Review of a minibinder against a Bdellovibrionota hydroxyacylglutathione hydrolase

The target, hydroxyacylglutathione hydrolase from Bdellovibrionota: MILVKTFYAYNDLRNYSYLIHDNHTDHAWVIDPFEAAPIIDYIKKNGLVLKGILNTHQHFDHIRGNAPLMEAFNAEVRKLKNAEKLKLSENFVLESLDTPGHTMDHQAFLWKQDNTPLALFSGDTLFNSGVGNCRGGGDVGSLYTTTKMLKELPKDTLLYPGHDYRLRNLEFALTVEPENKLIKDRIYELKNMSTEDLPAVSLEEEMKVNPFFRLDSAEIQHQLGMSADKDLFVKLRSMRDQW

The starting design, a 72-residue minibinder: HHFSEREFRRIQAILRALEQELLDLEAARRARRRSGSPSSPPERERARRDKRRIRQLEEILLELRELMYQGN

The two are predicted to dock like this:
Amino acid sequence: MILVKTFYAYNDLRNYSYLIHDNHTDHAWVIDPFEAAPIIDYIKKNGLVLKGILNTHQHFDHIRGNAPLMEAFNAEVRKLKNAEKLKLSENFVLESLDTPGHTMDHQAFLWKQDNTPLALFSGDTLFNSGVGNCRGGGDVGSLYTTTKMLKELPKDTLLYPGHDYRLRNLEFALTVEPENKLIKDRIYELKNMSTEDLPAVSLEEEMKVNPFFRLDSAEIQHQLGMSADKDLFVKLRSMRDQW
Amino acid sequence: HHFSEREFRRIQAILRALEQELLDLEAARRARRRSGSPSSPPERERARRDKRRIRQLEEILLELRELMYQGN
């Protein structure tokens, strides 16, 4: 059985780091480490072997834990090419996807069982109820193309983003889709939950509330006076940047 | 509170340079530890200076990113 351990950093940027390991092997991989100490403690307590460190991109808050983990375990950062598969166990792979937009070298990691996508480690490309900004060396046109590609993944794919921006993204989503009752319901639910304990959400559930997945919403198009295309996506991202 | 596009580009260039300096210092520190040889007094002083610089760079990088990206 493959397990995902989420580490929430409790920092102002609200970083998530992830550890993936198999119950049948002691092998583990870490994605976007921020605080190394709790990750090191987890690896040691569970008798795991750190096989590698993966980074979705090179912003410091996604690589901060690299050096301490490399030192503690003599581990290496793995740089994967687009579509390169990292074998996790007999039936499980992690596939790298180029996801330019937030940064132009950004990668997401698609976790598959027997060629079926289970989860996406999206970094700062796709968040719960939002997408990343492009002001840190990215391109919003590329982010639009990337977001379209990610929307075509199987709907039951679970999302593991780089930050907990869920509440803020839903509050923005409500401003452009005020009649969407699901957005209101989710805001209410989140106010009663701890960030570390939030469950992963499927892409199907994201399609119900994420305005960047909802360009075909008649309400969003009416609110902004625009058709469902690249220009609407760019406008939404610009509005979120100023919000 | 909001930076112009020109200001953002200038700050990003600074961030990239600081990130590269940090990576170089961390690589040098790791190389010293892998050598296994006892450190000389000049080597120990270099290591202390580099450690102070690493902590300074980490603080600056986090503060600037927090300032620029305020919740996305």
């Amino acid at each position: 059985m493959i397990l995902v351990k989420t580490f929430y950093a409790y920092n102002d940027l609200r970083n998530y780091s992830y550890l993936i390991h198999d119950n049948h092997t002691d092998h583990a991989w870490v994605i976007d480490p921020f605080e190394a100490a709790p990750i090191i403690d987890y690896i040691k307590k569970n008798g795991l072997v750190l096989k590698g460190i993966l980074n979705t991109h090179q912003h410091f808050d996604h690589i901060r834990g690299n050096a301490p983990l490399m030192e503690a375990f003599n581990a290496e950062v793995r740089k994967l090419k687009n579509a390169e598969k990292l074998k996790l166990s007999e039936n499980f792979v992690l596939e790298s996807l180029d996801t330019p937009g937030h940064t132009m070298d950004h990668q997401a990691f698609l976790w598959k069982q027997d060629n079926t996508p289970l989860a996406l480690f999206s970094g700062d490309t796709l968040f719960n109820s939002g997408v990343g900004n492009c002001r840190g060396g990215g391109d919003v046109g590329s982010l639009y193309t990337t977001t379209k590609m990610l929307k075509e993944l199987p709907k039951d794919t679970l999302l593991y983003p780089g930050h907990d921006y869920r509440l803020r993204n839903l509050e923005f989503a409500l401003t452009v889709e005020p009649e969407n009752k699901l957005i209101k319901d989710r805001i209410y639910e989140l106010k009663n939950m701890s960030t570390e304990d939030l469950p992963a959400v499927s892409l199907e559930e994201e399609m119900k509330v994420n305005p960047f997945f909802r360009l075909d919403s008649a309400e969003i198009q009416h609110q902004l006076g625009m058709s469902a295309d690249k220009d609407l996506f760019v406008k939404l991202r610009s509005m979120r940047d100023q919000w | 509170h909001h930076f112009s596009e020109r200001e953002f580009r200038r700050i990003q260039a600074i961030l990239r340079a600081l990130e590269q300096e940090l990576l170089d210092l961390e690589a040098a520190r790791r190389a010293r530890r892998r050598s296994g040889s006892p450190s000389s007094p000049p080597e120990r002083e270099r290591a202390r200076r580099d450690k102070r610089r690493i902590r300074q760079l980490e603080e600056i990088l986090l503060e600037l990113r927090e300032l620029m990206y305020q919740g996305n």

The site on the target has an exposed aromatic ring, Phe60, with Phe34, His59, Asp61 and the loop residues Asp12 and Leu13 nearby. Ala67, Met70 and Glu71 lie along a helix to one side. On the other are the loop from Val131 to Gly137, Tyr165 and the helical Arg237 and Arg240.

The binder lays two helices across this surface. Its Leu22, Glu58, Leu61 and Leu62 gather around target Phe60, its Arg29 and Arg33 pair with Glu71, and its C-terminal tail reaches Arg240. All structures here are models, and every gain, loss or tie in binding is calculated rather than measured.

Round 1 tries E45A, and predicted affinity holds level. Binder position 45 lies in the second helix and keeps no steady contact with the target as either glutamate or alanine, so the interface has little to lose or gain. The starting design remains the current lead.

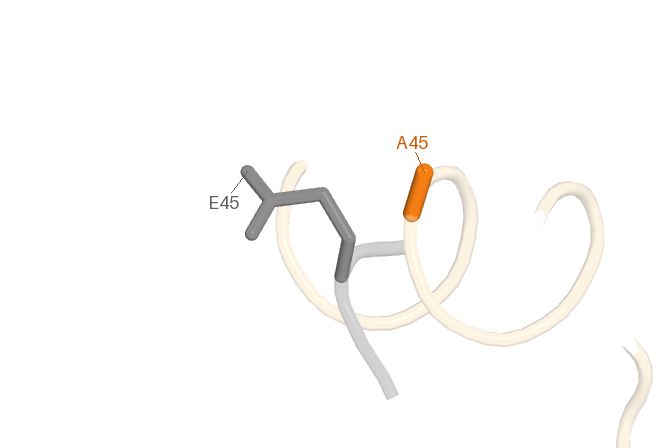
E45A, with no target residue near enough to draw; close-ups show the old side chain in gray, the new one in orange and target residues in blue. These views use one predicted model apiece and draw its polar contacts as dashes; a bond that most other predictions lack is treated as absent in the text.

Round 2 makes E26F, which is predicted to destabilize the complex. Binder Glu26, in the first helix, only grazes target Ala67, and with phenylalanine there the binder has no reliable placement. A rigid ring may be too bulky for the gap between the helices, though there is no trustworthy structure to confirm it. Glu26 stays.

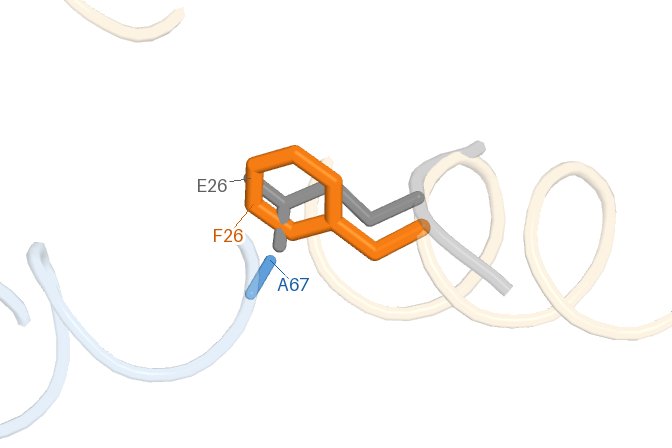
E26F beside target Ala67.

In round 3, F8L leaves predicted binding essentially unchanged. Binder Phe8, early in the first helix, rests against target Arg135, and leucine does the same, while binder Asn72 picks up a contact with Phe127. A nonpolar surface against the arginine seems sufficient, with no need for an aromatic ring. The mutation is not kept.

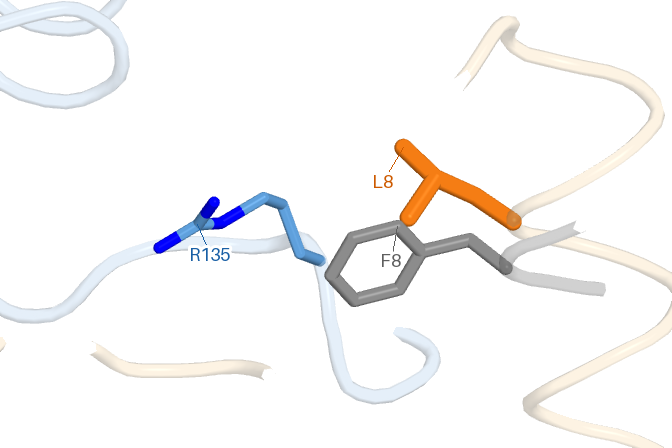
F8L beside target Arg135.

Round 4 combines L61M and Y69K in the second helix, and the result is expected to bind about as well as the current lead. The binder, however, sits differently. Leu61 lies against target Phe60 and Tyr69 against Asn133, whereas Met61 meets target Met1 and Lys69 just brushes Asp156. A tie in another pose says little about how either residue suits the original site, and neither is carried forward.

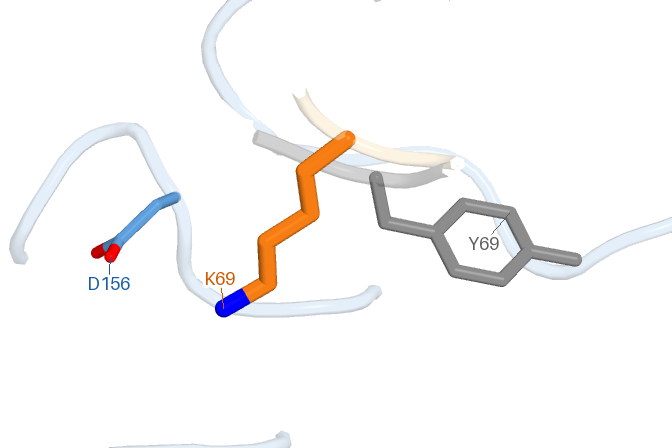
Y69K with target Asp156, the old binder superimposed on the new pose.

Round 5 introduces E19W, and predicted affinity falls. Binder Glu19, in the first helix, hydrogen bonds to the backbone of target Phe60. With tryptophan, the model cannot settle on a convincing pose. Either the lost bond or the added bulk could matter, and crowding is plausible for so large a ring this close to the target's main chain. The mutation is dropped.

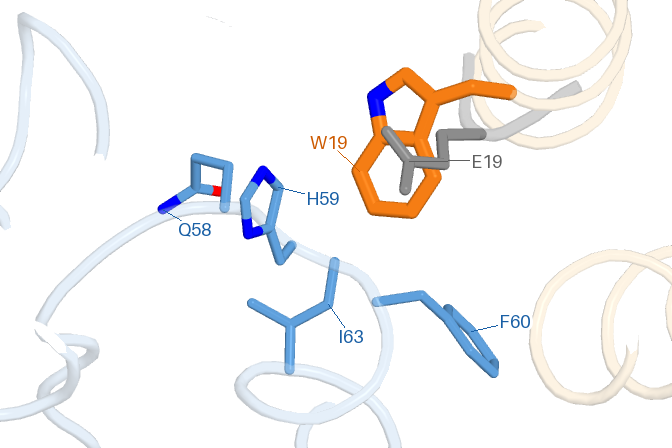
E19W among target Gln58, His59, Phe60 and Ile63.

In round 6, Q12N is predicted to stabilize the complex. Binder Gln12, in the first helix, sits against target Gly136. Asparagine keeps that contact and adds a hydrogen bond to the backbone of Arg135, which binder Tyr69 now bonds to as well. Glycine-rich loops leave their main chain accessible, and the shorter side chain probably holds its amide at a better distance to use it. This design becomes the current lead.

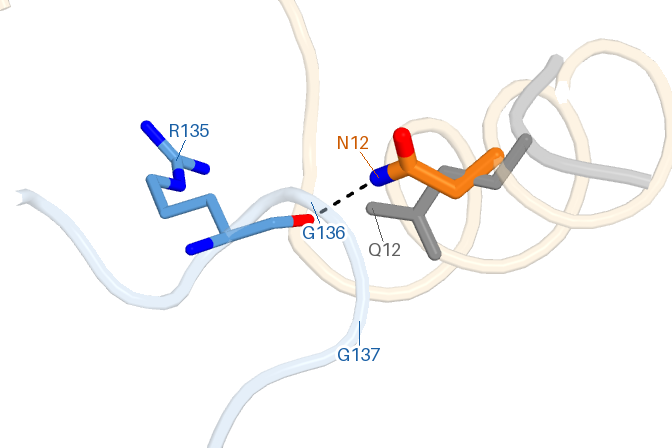
Q12N against target Arg135, Gly136 and Gly137.

Round 7 pairs E5A with E66D, giving what is expected to be a weaker binder. In the first helix, Ala5 gives up the salt bridge that Glu5 makes with target Arg135. In the second, Asp66 keeps a negative charge near target Asp12 but loses the packing that Glu66 has on Asp12 and Leu13. Binder Tyr69 also loses its bond to the Arg135 backbone, while Glu19 gains packing on Phe60. Either mutation could account for the drop, and both are discarded.

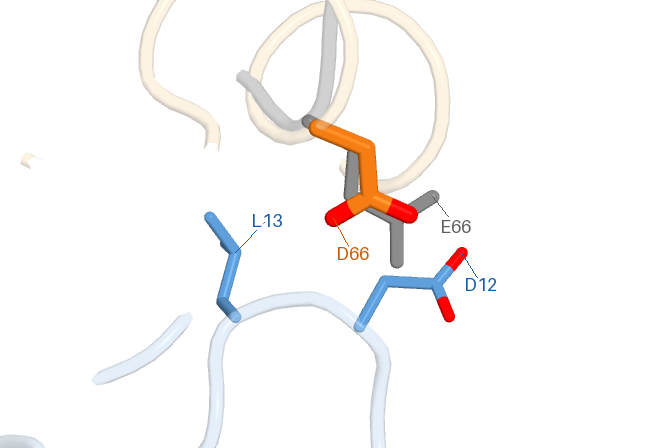
E66D near target Asp12 and Leu13.

Round 8 tests H1E, with no real shift in predicted affinity. The binder's first residue makes no lasting contact with the target in either form, so its charge appears unimportant. Binder Glu19 again settles against target Phe60, to no evident benefit. The current lead stands.

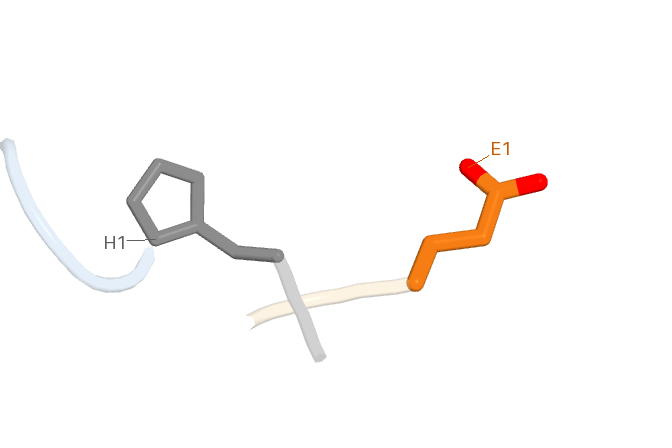
H1E, with the old binder superimposed on the new pose and no target residue close enough to show.

In round 9, F3Q is predicted to leave the complex about as stable as before. Binder Phe3, in the N-terminal loop, has only a glancing contact with target Arg135, and glutamine has no steady one. At the binder's other end, Tyr69 leaves Arg135 and Gly136 for His59 and His102, and Asn72 bonds to Arg237. That end seems to have several comparable arrangements. Phe3 is retained.

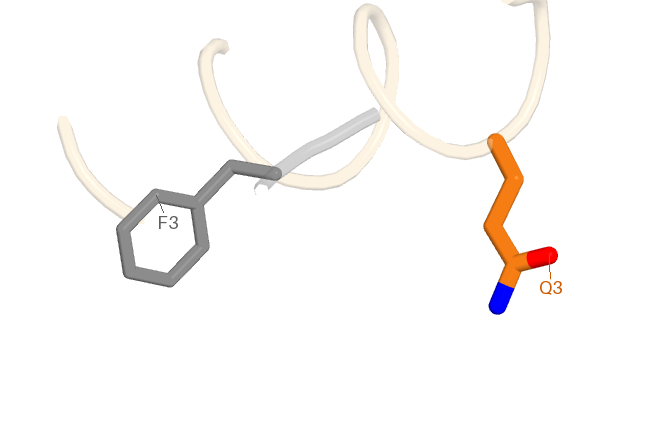
F3Q, with the old binder overlaid on the new pose and no target residue within drawing range.

Round 10 makes E66K, and predicted affinity rises. Binder Glu66 packs on target Asp12 and Leu13 at the price of bringing two carboxylates together. Lysine still lies against Asp12 and forms a salt bridge with it, so relief of the repulsion is a likely cause. The gain comes even though binder Tyr69 loses its contacts with Arg135 and Gly136, suggesting that these are dispensable. Lys66 joins Asn12 in the current lead.

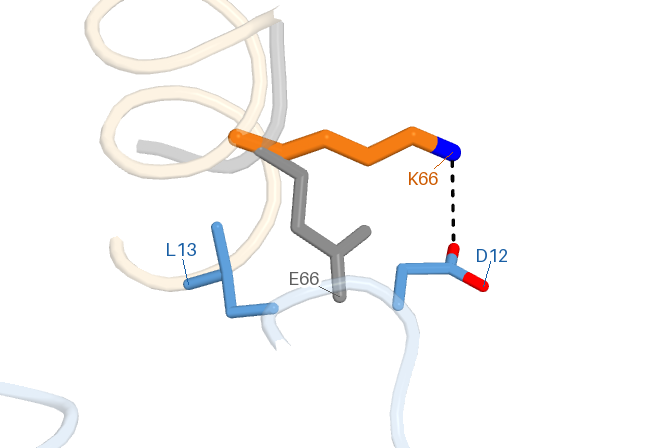
E66K near target Asp12 and Leu13.

Round 11 tries L23K, which is expected to be a weaker binder. Binder Leu23, in the first helix, touches target Ile63 only lightly, and lysine makes no steady contact. Binder Glu5 gains a salt bridge with Arg135 and Leu62 gains packing on Asp61, so the contacts do not readily explain the loss. Leucine may support the binder's own fold or shield the nearby nonpolar patch. It stays in place.

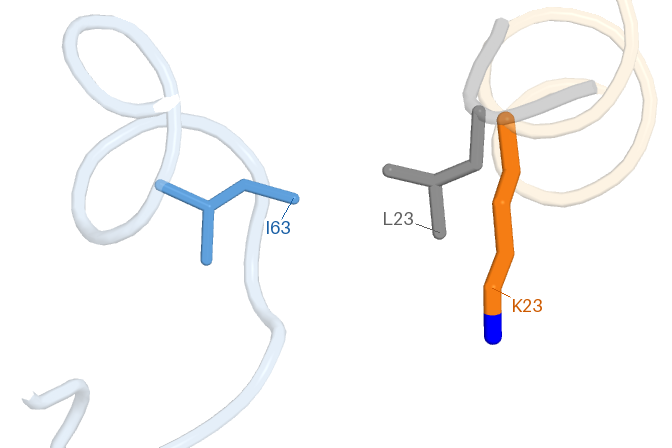
L23K beside target Ile63.

Round 12 brings E19V and Y69D together, and the pair is predicted to stabilize the complex. Val19 gives up the glutamate's hydrogen bond to the target Phe60 backbone and lightly touches Phe60 and Ile63. Binder Tyr69, which by now packs on Leu13 and His102 and bonds to His59, gives way to an aspartate that packs on Leu13 and Tyr165 and hydrogen bonds to Tyr165. Binder Arg65 also gains a salt bridge with Asp61, while His2 loses contact with Gln242.

Valine may suit the nonpolar surroundings of Phe60, and aspartate offers a short acceptor for the tyrosine hydroxyl, but neither is tested alone. The bond made by Glu19 is evidently not essential in this combination, which makes bulk the likelier problem with tryptophan. Both mutations enter the current lead.

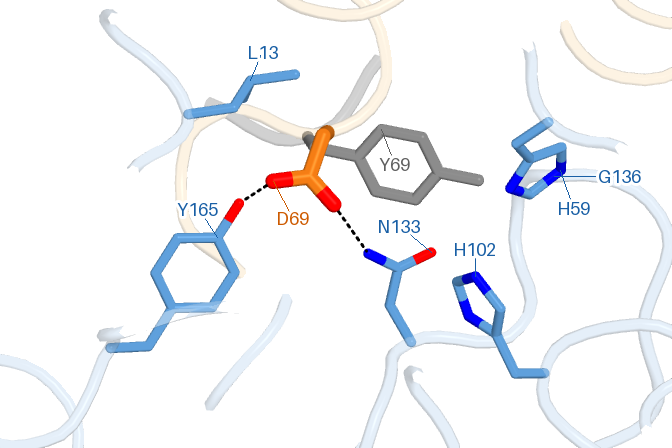
Y69D among target Leu13, His59, His102, Asn133, Gly136 and Tyr165.

In round 13, R65Q leaves predicted affinity about where it is. Binder Arg65, in the second helix, packs on target His59 and pairs with Asp61. Glutamine loses the salt bridge but lies against Leu13, His59 and Asp61. Binder Asp69 now has the like charge of Asp61 close by, Leu62 parts from Arg64, and Asn72 loses its bond to Arg240. The new packing may offset these losses. Arg65 is kept.

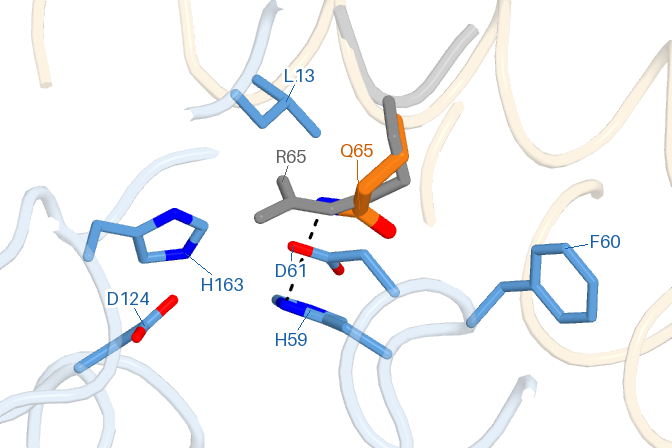
R65Q with target Leu13, His59, Phe60, Asp61, Asp124 and His163.

Round 14 makes L62I, which is expected to be an equally good binder. Binder Leu62, in the second helix, lies against target Phe34, Phe60 and Arg64. Isoleucine keeps both aromatic contacts and drops the arginine, suggesting that covering the rings is what counts. The current lead is unchanged.

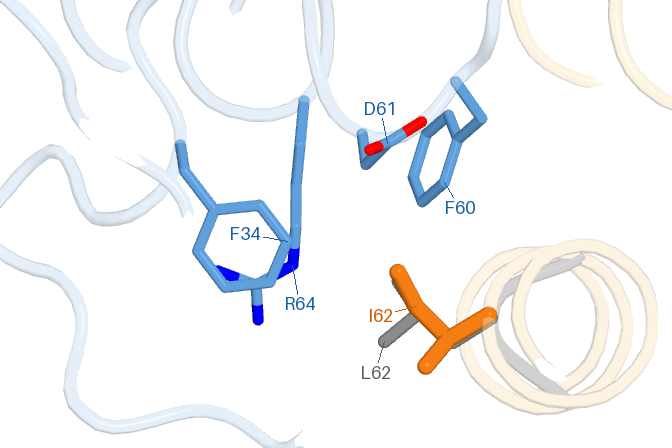
L62I with target Phe34, Phe60, Asp61 and Arg64.

Round 15 tries K66I, and the predicted stability of the complex is much the same. Like lysine, isoleucine at binder position 66 packs on target Asp12 and Leu13, but it cannot form the salt bridge. The earlier gain from lysine therefore probably owes more to removing an acid than to adding a base, although isoleucine's nonpolar packing could be compensating. Lys66 stays.

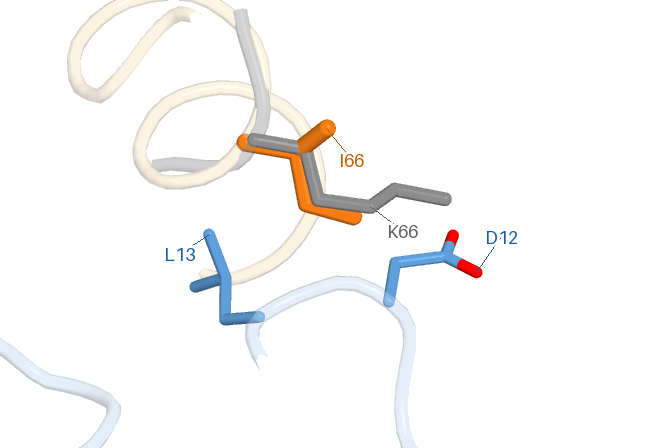
K66I near target Asp12 and Leu13.

In round 16, R65N makes little difference to predicted affinity. Binder Asn65 hydrogen bonds to target Asp61 in place of the arginine's salt bridge and its packing on His59. Binder Leu62 leaves Arg64, and Asn72 moves from Arg240 toward Phe127, Val131 and Tyr165. As with glutamine, a neutral polar side chain beside Asp61 seems adequate. The mutation is not adopted.

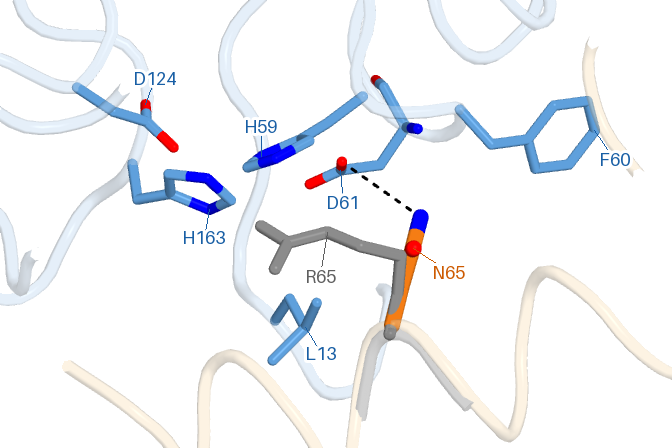
R65N with target Leu13, His59, Phe60, Asp61, Asp124 and His163.

Round 17 tests N72Q, and predicted binding holds steady. The binder's terminal Asn72 hydrogen bonds with target Arg237, Arg240 and the backbone of Asp241. Glutamine bonds to Arg237, rests on Arg240 and uses its own backbone to reach Asn133. A flexible tail among so many polar groups can apparently trade one partner for another. Asn72 remains.

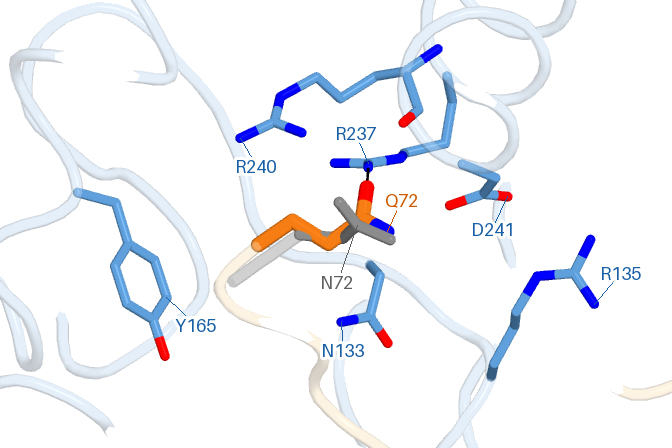
N72Q among target Asn133, Arg135, Tyr165, Arg237, Arg240 and Asp241.

Round 18 makes R29T, which is predicted neither to stabilize nor to destabilize the complex appreciably. Binder Arg29, in the first helix, forms a salt bridge with target Glu71, while threonine has no steady contact. Binder Arg33, a turn along, gains packing on Glu71 and may cover for the loss. Arg29 is retained.

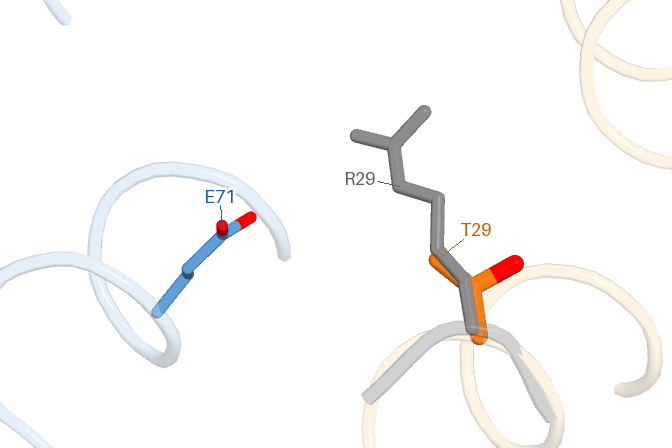
R29T near target Glu71.

The best design overall is the one from round 12, carrying Q12N, E19V, E66K and Y69D. It is expected to be a far stronger binder than the starting design, and its interface is modelled with confidence.

Its sequence: HHFSEREFRRINAILRALVQELLDLEAARRARRRSGSPSSPPERERARRDKRRIRQLEEILLELRKLMDQGN

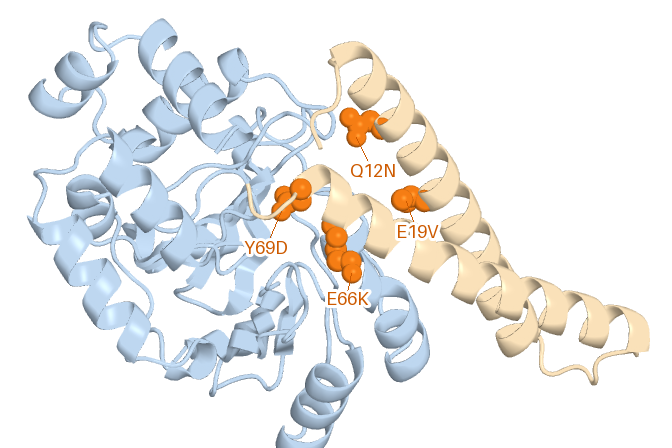
The whole final complex, with the target in pale blue, the binder in pale orange and side chains that differ from the start as orange spheres.

The predictions favor a binder that surrounds target Phe60 with nonpolar surface, here from Leu22, Leu61, Leu62 and the stem of Glu58, with leucine or isoleucine at position 62 also covering Phe34. They favor a short amide at binder position 12 to bond to the Arg135 backbone, and a residue at 66 that packs by Asp12 and Leu13 without a negative charge, such as lysine or isoleucine. Valine at 19 and aspartate at 69, the latter bonding to Tyr165, are supported only as a pair.

Other contacts look more forgiving. Position 8 takes phenylalanine or leucine against Arg135, position 65 takes arginine or an amide beside Asp61, and the tail takes either amide near Arg237 and Arg240. Arg29 can be spared at Glu71 while Arg33 is present, and positions 1, 3 and 45 tolerate the changes tried. The predictions argue against large aromatics at 19 and 26, lysine in place of Leu23, and an acid facing target Asp12.